How does a small helical protein get a grip on a surface made largely of loops? The site considered here, on an N-acetylmuramoyl-L-alanine amidase from Flavobacterium, mixes aromatic rings with charged side chains and exposed backbone. A binder has to cover the greasy patches while finding partners for any polar groups it takes away from water.

The target sequence is: MFPISPLFLTNHNRPGRKLSEHKALILHCTAKEREGADALAMRNYYNEKHYIDRQLMYASPHFLVDDTQIIQCLPEDEAGFHVGTAFYNYTPLARKLMGKQKSANNVTIGIEMCVNRDGNFDITLEQTIELTRYLAHKYHIDRTHILRHYDITRNECPKMLLDPMSWNKFLDRIFQTQPISHPAIHTQFKF

The starting design, a 64-residue minibinder, is: MKKFEDYSEEEKKELAKKYYKHVKRKVKEDGKSPLAVNAMLGDNEELFTEAVNHFLKILEEEKK

In silico complex, binder last:
């Protein structure tokens, strides 16, 4: 696994609020396929002000993963802005996960994969599996609480893991102890 | 102008869905991060209310 390089956000995308619990790990992708949209570029993107309809955008994962590094944007004991929605839009699974919390952001860690065209996604995916396994062990998070953005809010993210077979293979690799040589799924997800 | 907070709970559900559908479209069109679609609601109800009220004002102006 690549070393985790802390480059914490210094703007409004770091809420500073303590994470209430470490209940789940949430997988995302950047959906930014252009050349150069790697982990550092995405960290710098989140450390800038962006607007949708002239309204300040809030968005931040805890970890960004590309084919050369793992950047940590937020402390593991702080909340991020990665799975908030109107309370009405949360899935039943998300509502159960949240308990009495009003936002899934308060109980989750966000892990975001870069998908830039000039990167090797096979390496990115491998490093994401290793990071997810490390965090799952650290916080005693089982297979049922390794989830996608899709599982929380039905946003279609991460796109390459929406296929049930691909998702199950990803989960199998996190919780298996013996090597599995199945690089074909990595080749399928090149953008 | 009727504010988001003054709508019924059923109307608020519908408006929240419309707002998020609009944000999803803008995120894709502008090449923004998918995290922005669902980043703020529940964490800061005041900011969400301001965002929906701004969206409602945009819709009102576009009717002309």

All structures and binding effects described here are computed estimates that only experiments could confirm. The binder meets the target with its first helix, its second helix and the loop between them. Each round changes the parent, meaning the best design so far.

## Round 1: L41->Q

The binder's loop residue L41 lies against the target's T85 and A86. What happens when L41->Q trades this hydrocarbon side chain for an amide?

The variant is a better predicted binder and becomes the parent. Q41 only grazes the target's Q55, L56 and Y58, while the binder's F48 now reaches A86. Since glutamine makes so little contact itself, the gain may come from the way the loop resettles.

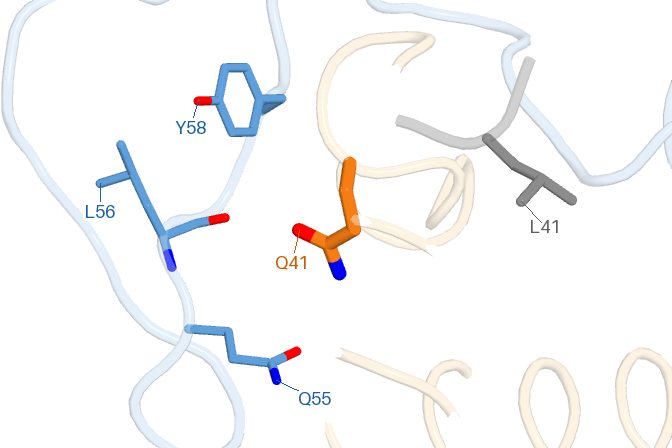
L41->Q is shown near the target's Q55, L56 and Y58, with the old side chain gray, the new one orange and target residues blue. Throughout, dashed lines are the polar contacts of just the one model drawn; some don't hold up in repeat predictions, and the text doesn't count them.

## Round 2: F48->Y

F48, in the binder's second helix, now rests on the target's A86. Does it matter if F48->Y adds a hydroxyl to the ring?

Predicted binding is stronger, and the change is kept. Y48 still rests on A86. In the binder's first helix, the backbone of A16 gains a hydrogen bond to the target's N89, and Y20 leaves the target's T85. The hydroxyl has no evident target partner, so a small shift in the binder's seating may be what helps.

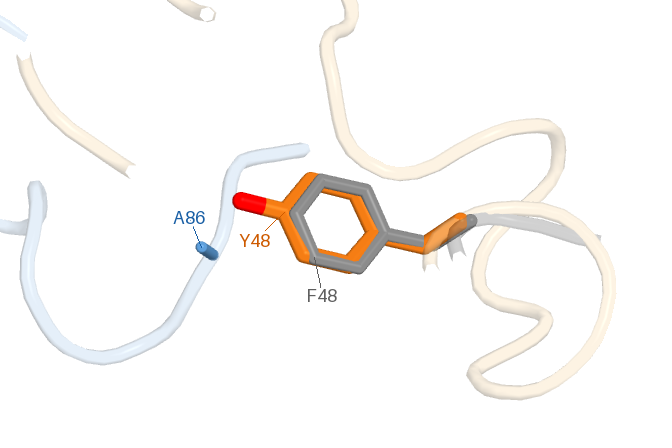
F48->Y is shown beside the target's A86.

## Round 3: P34->A

The binder's loop residue P34 touches the target's T30, A31 and C157, and its backbone hydrogen-bonds to N155. How does P34->A fare, with the proline ring gone?

It ranks about the same, and the parent stays. A34 gives up the nonpolar contacts, keeps the bond to N155 and adds a backbone hydrogen bond with T30. Alanine has a backbone NH that proline lacks, and the new bond may offset the lost packing.

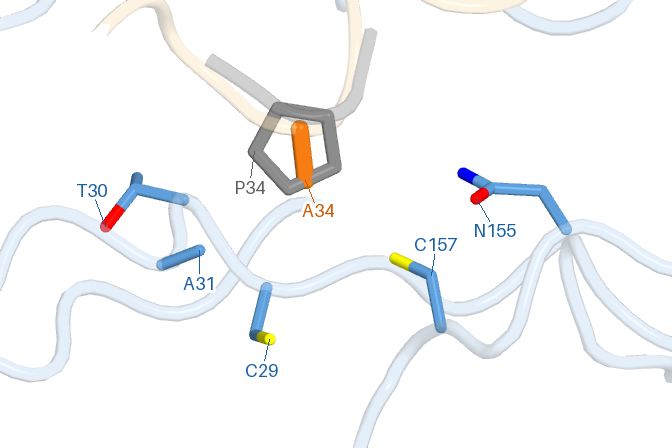
P34->A is shown with the target's T30, A31, N155 and C157.

## Round 4: N38->D and M40->N

In the binder's loop, N38 hydrogen-bonds to the backbone of the target's Y58 and G84, and M40 lies across G84 and T85. What follows when N38->D and M40->N make this stretch more polar?

The pair comes out behind in the prediction and is dropped. This is despite new hydrogen bonds, from D38 to the target's H149, T153 and N155 and from N40 to the backbone of G84, T85 and A86. The binder's P34, V37 and D43 lose contact with the target's C157, N155 and F81, respectively. The new bonds may not repay the cost of pulling polar groups out of water, though neither change can be blamed alone.

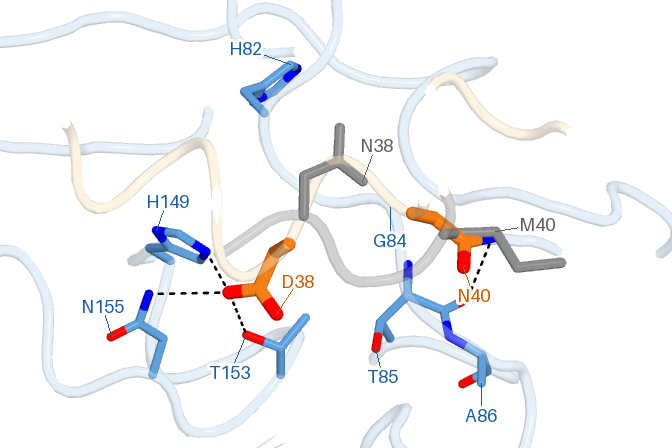
N38->D and M40->N are shown among the target's G84, T85, A86, H149, T153 and N155.

## Round 5: Q41->I and G42->I

The binder's Q41 skims the target's Q55, L56 and Y58, and G42 makes only faint contact with R17, Y58 and F81. How does the loop respond to two branched, greasy side chains, Q41->I and G42->I?

The variant ranks far worse and is set aside. Neither isoleucine finds a lasting contact. The binder's A39 loses a backbone hydrogen bond with the target's G84, M40 leaves G84, and D43 no longer lies against the target's R17. Isoleucine restricts the backbone much more than glycine does, so the loop may be distorted, but the two effects cannot be separated.

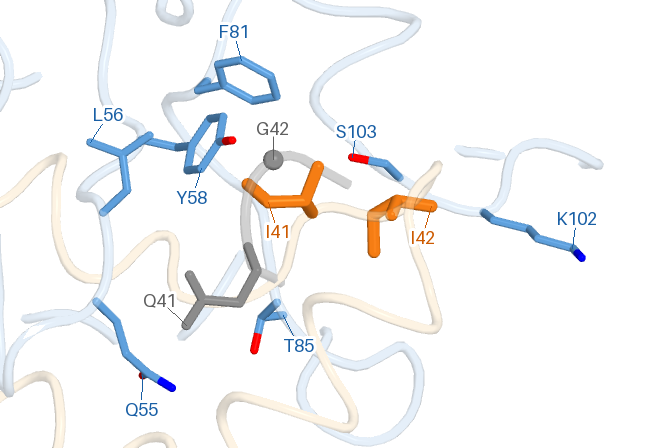
Q41->I and G42->I are shown near the target's Q55, L56, Y58 and F81.

## Round 6: L35->S and A51->S

The binder's loop residue L35 sits in a pocket formed by the target's H28, Y46, A59, S60, P61, H82 and E112. A51, in the second helix, just brushes the target's Q55. What do L35->S and A51->S do together?

They give a much poorer predicted binder, so the parent stands. S51 gains a hydrogen bond to Q55, but S35 retains only faint contact with H28 and E112, and the binder's P34 slips off the target's C157. The emptied pocket is the likeliest cause, although neither change is tested alone.

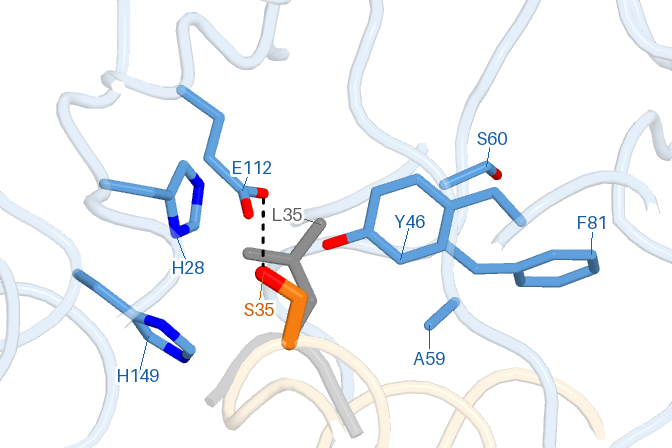
L35->S is shown with the target's H28, Y46, A59, S60 and E112.

## Round 7: Q41->D

The parent's Q41 still has only light contact with the target's Q55, L56 and Y58. What if Q41->D puts a short, negatively charged side chain there?

Predicted binding is far weaker, and the change is discarded. D41 forms a salt bridge with the target's R17 and touches S103, both in the area the binder's D43 uses. Meanwhile, the binder's A39 and M40 lose their contacts with the target's G84, and Y20 loses a hydrogen bond to the backbone of T153. Reaching the arginine may pull the loop out of place, so an attractive charge pair cannot be judged in isolation.

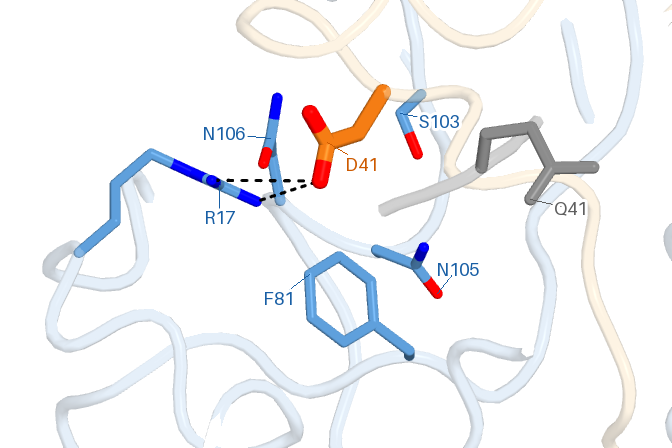
Q41->D is shown with the target's R17, F81, S103 and N105.

## Round 8: N38->I

The binder's N38 hydrogen-bonds to the backbone of the target's Y58 and G84. How does N38->I, similar in size but nonpolar, compare?

It ranks worse and is not kept. I38 touches both residues without those hydrogen bonds, and the binder's A39 and M40 again lose their contacts with G84. A neutral amide probably suits this exposed backbone, since its NH2 can donate hydrogen bonds. Neither isoleucine nor the aspartate of round 4 offers such a side-chain donor.

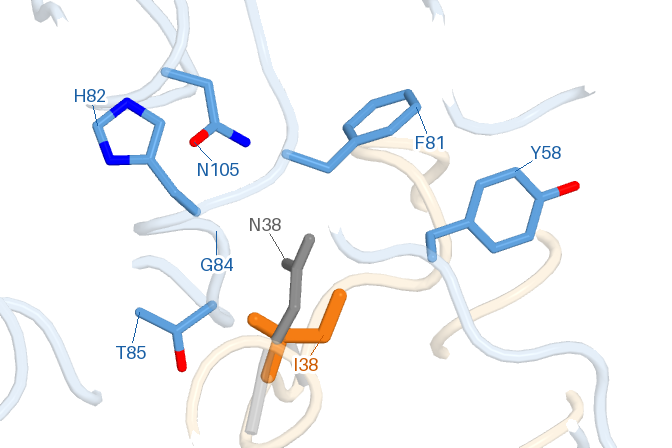
N38->I is shown beside the target's Y58 and G84.

## Round 9: Q41->Y

The target's Q55, L56 and Y58 lie at the edge of the binder's Q41. What does Q41->Y make of them with an aromatic ring?

The change is expected to reduce affinity, so glutamine stays. Y41 merely grazes Q55 and Y58. The binder's F4, Y20 and K32 gain contacts, but its A16 loses the bond to the target's N89, and A39 and M40 lose theirs with G84. Of the residues tried at position 41, glutamine seems to suit the loop's arrangement best, perhaps because it is flexible, polar and uncharged.

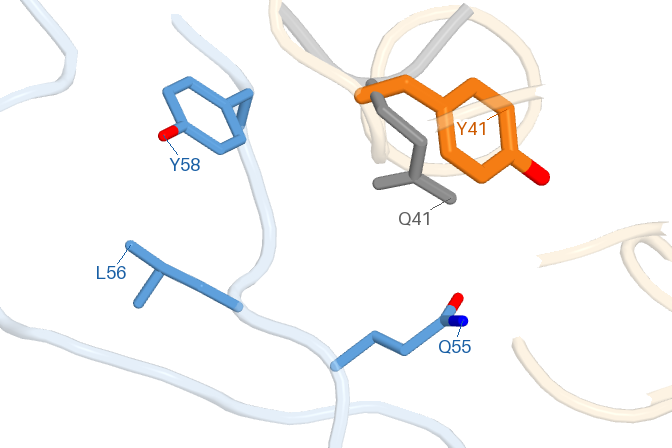
Q41->Y is shown near the target's Q55, L56 and Y58.

## Round 10: K32->T

The binder's K32, early in the loop, stretches along the target's I52 and M57. What is the effect of shortening it with K32->T?

The variant is a poorer predicted binder and is dropped. T32 touches the target's Y45 instead, and the binder's S33 trades a backbone hydrogen bond to Y45 for a bond to the target's E112. Lysine's long hydrocarbon stem probably covers a nonpolar patch that threonine cannot reach.

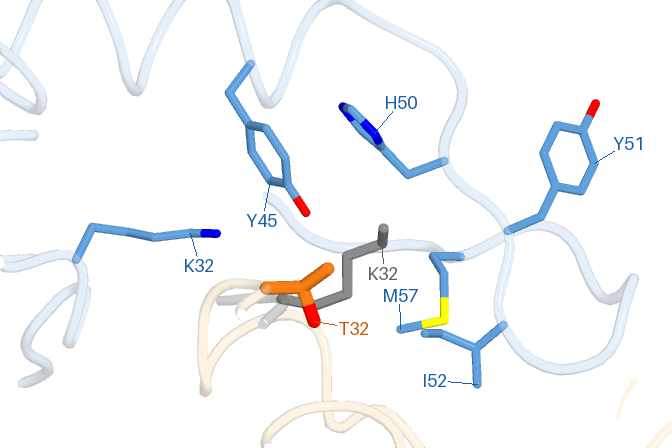
The binder's K32->T is shown with the target's Y45, I52 and M57.

## Round 11: G42->K

With no side chain, the binder's G42 hardly meets the target's R17, Y58 and F81. What happens when G42->K supplies a long, positively charged one?

It comes out far behind in the prediction, and glycine is retained. K42 reaches F81, but the binder's D43 loses that same contact. The hydrogen bonds from the binder's A39 to the target's G84 and from Y20 to the backbone of T153 also disappear. Together with round 5, this suggests that the loop needs glycine's small size or backbone freedom here. A positive charge near R17 may add to the cost.

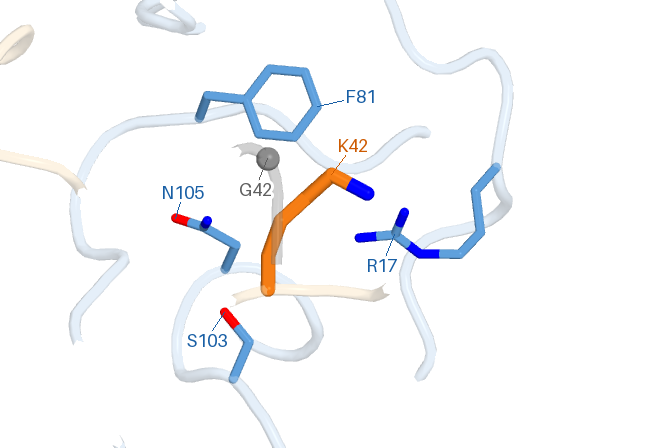
G42->K is shown near the target's R17, F81, S103 and N105.

## Round 12: M40->I

The binder's M40 rests on the target's G84 and T85. Does M40->I, which stays hydrophobic but adds a branch, make a difference?

Predicted binding is essentially unchanged, and the parent carries on. I40 touches the target's I52 and Q55 instead. One set of contacts apparently substitutes for the other, so the loss of M40's contact with G84 probably does not by itself explain the earlier setbacks.

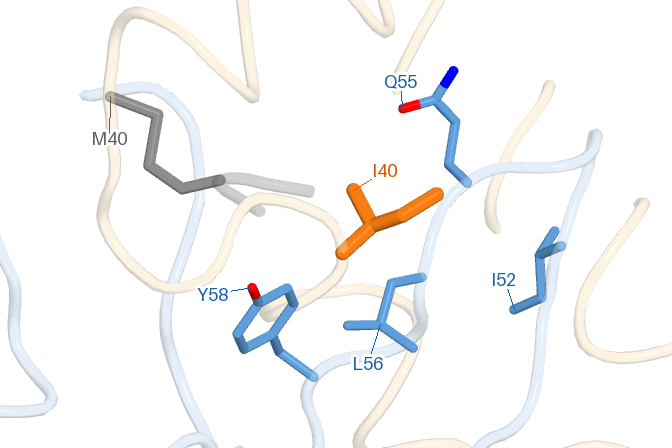
M40->I is shown with the target's I52, Q55, L56 and Y58.

## Round 13: E9->L and A36->F

E9, in the binder's first helix, hydrogen-bonds to the target's Y88, and A36, in the loop, touches only the target's M57. How do the hydrophobic replacements E9->L and A36->F fare?

The pair is expected to enhance affinity, and both changes enter the parent. L9 lies against Y88, while F36 nestles among the target's Y45, Y46, H50, M57, Y58 and A59. The binder's K32 leaves M57 and gains a hydrogen bond to the backbone of the target's Y51, and its K12 leaves Y88. Filling an aromatic hollow with a ring is a plausible source of the gain, but the leucine may contribute too.

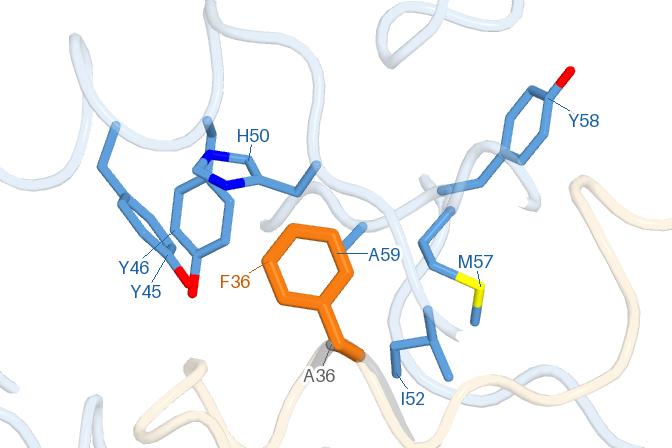
A36->F is shown among the target's Y45, Y46, H50, M57, Y58 and A59.

## Round 14: L47->F

L47, in the binder's second helix, leans on the target's Y58. What does L47->F do by setting a ring against that tyrosine?

The two designs come out level in the prediction, so leucine remains. F47 touches Y58 and nothing new. Either hydrophobic side chain seems able to cover this spot.

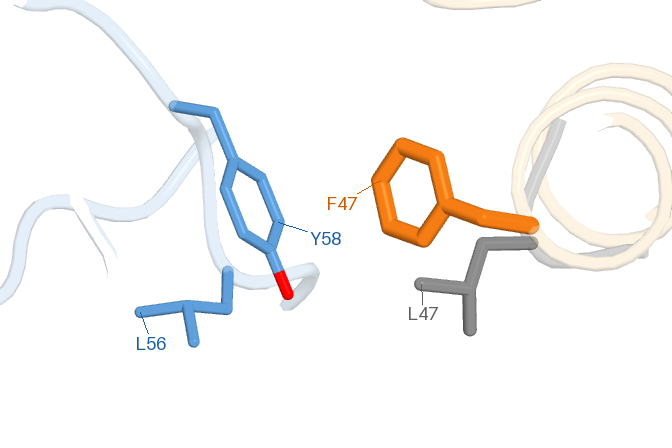
L47->F is shown near the target's L56 and Y58.

## Round 15: A16->V

A16, in the binder's first helix, hydrogen-bonds through its backbone to the target's N89. What comes of enlarging its side chain with A16->V?

The variant ranks worse and is set aside. V16 touches the target's A86, but the bond to N89 is gone, as is the contact between the binder's L47 and the target's Y58. The branched side chain may nudge the helices out of their close fit.

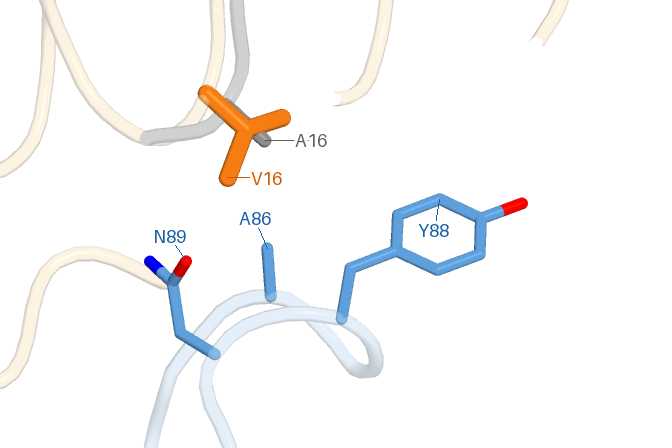
A16->V is shown with the target's A86, Y88 and N89.

## What this target asks of a binder

The best design is the one from round 13, which carries E9->L, A36->F, L41->Q and F48->Y. It ranks far better than the start, and its interface is predicted with confidence.

Its sequence is: MKKFEDYSLEEKKELAKKYYKHVKRKVKEDGKSPLFVNAMQGDNEELYTEAVNHFLKILEEEKK

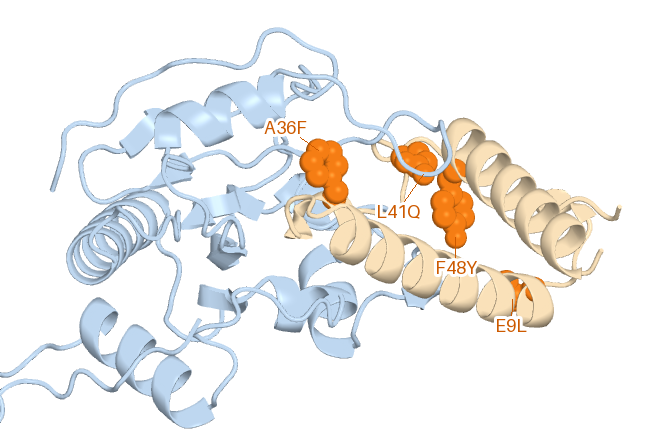
The whole final complex is shown with the target pale blue, the binder pale orange and the side chains that differ from the start as orange spheres.

The binder's loop carries much of the interface. The predictions favor leucine at position 35, in the pocket bounded by the target's H28, Y46 and H82, and an aromatic ring at 36, among the target's Y45, H50 and Y58, though both lessons come from paired changes. They also favor a long side chain at 32, a hydrogen-bonding amide at 38, glutamine at 41 and glycine at 42. The binder's S33 bonds to the target's Y45 and Y46, and D43 to R17, S103 and N105, but neither is varied here.

On the helices, the predictions favor a small residue at 16 and tyrosine over phenylalanine at 48, with L9 covering the target's Y88 in the best design. There is some freedom elsewhere, as alanine at 34, isoleucine at 40 and phenylalanine at 47 each leave predicted binding about the same.

They argue against emptying the leucine pocket, crowding positions 16 and 42, or placing an acid or a bulky hydrophobic group at 41. Several of the poorer predicted binders gain a hydrogen bond or salt bridge while losing contacts nearby, so a new interaction appears to pay only when the rest of the binder stays well seated.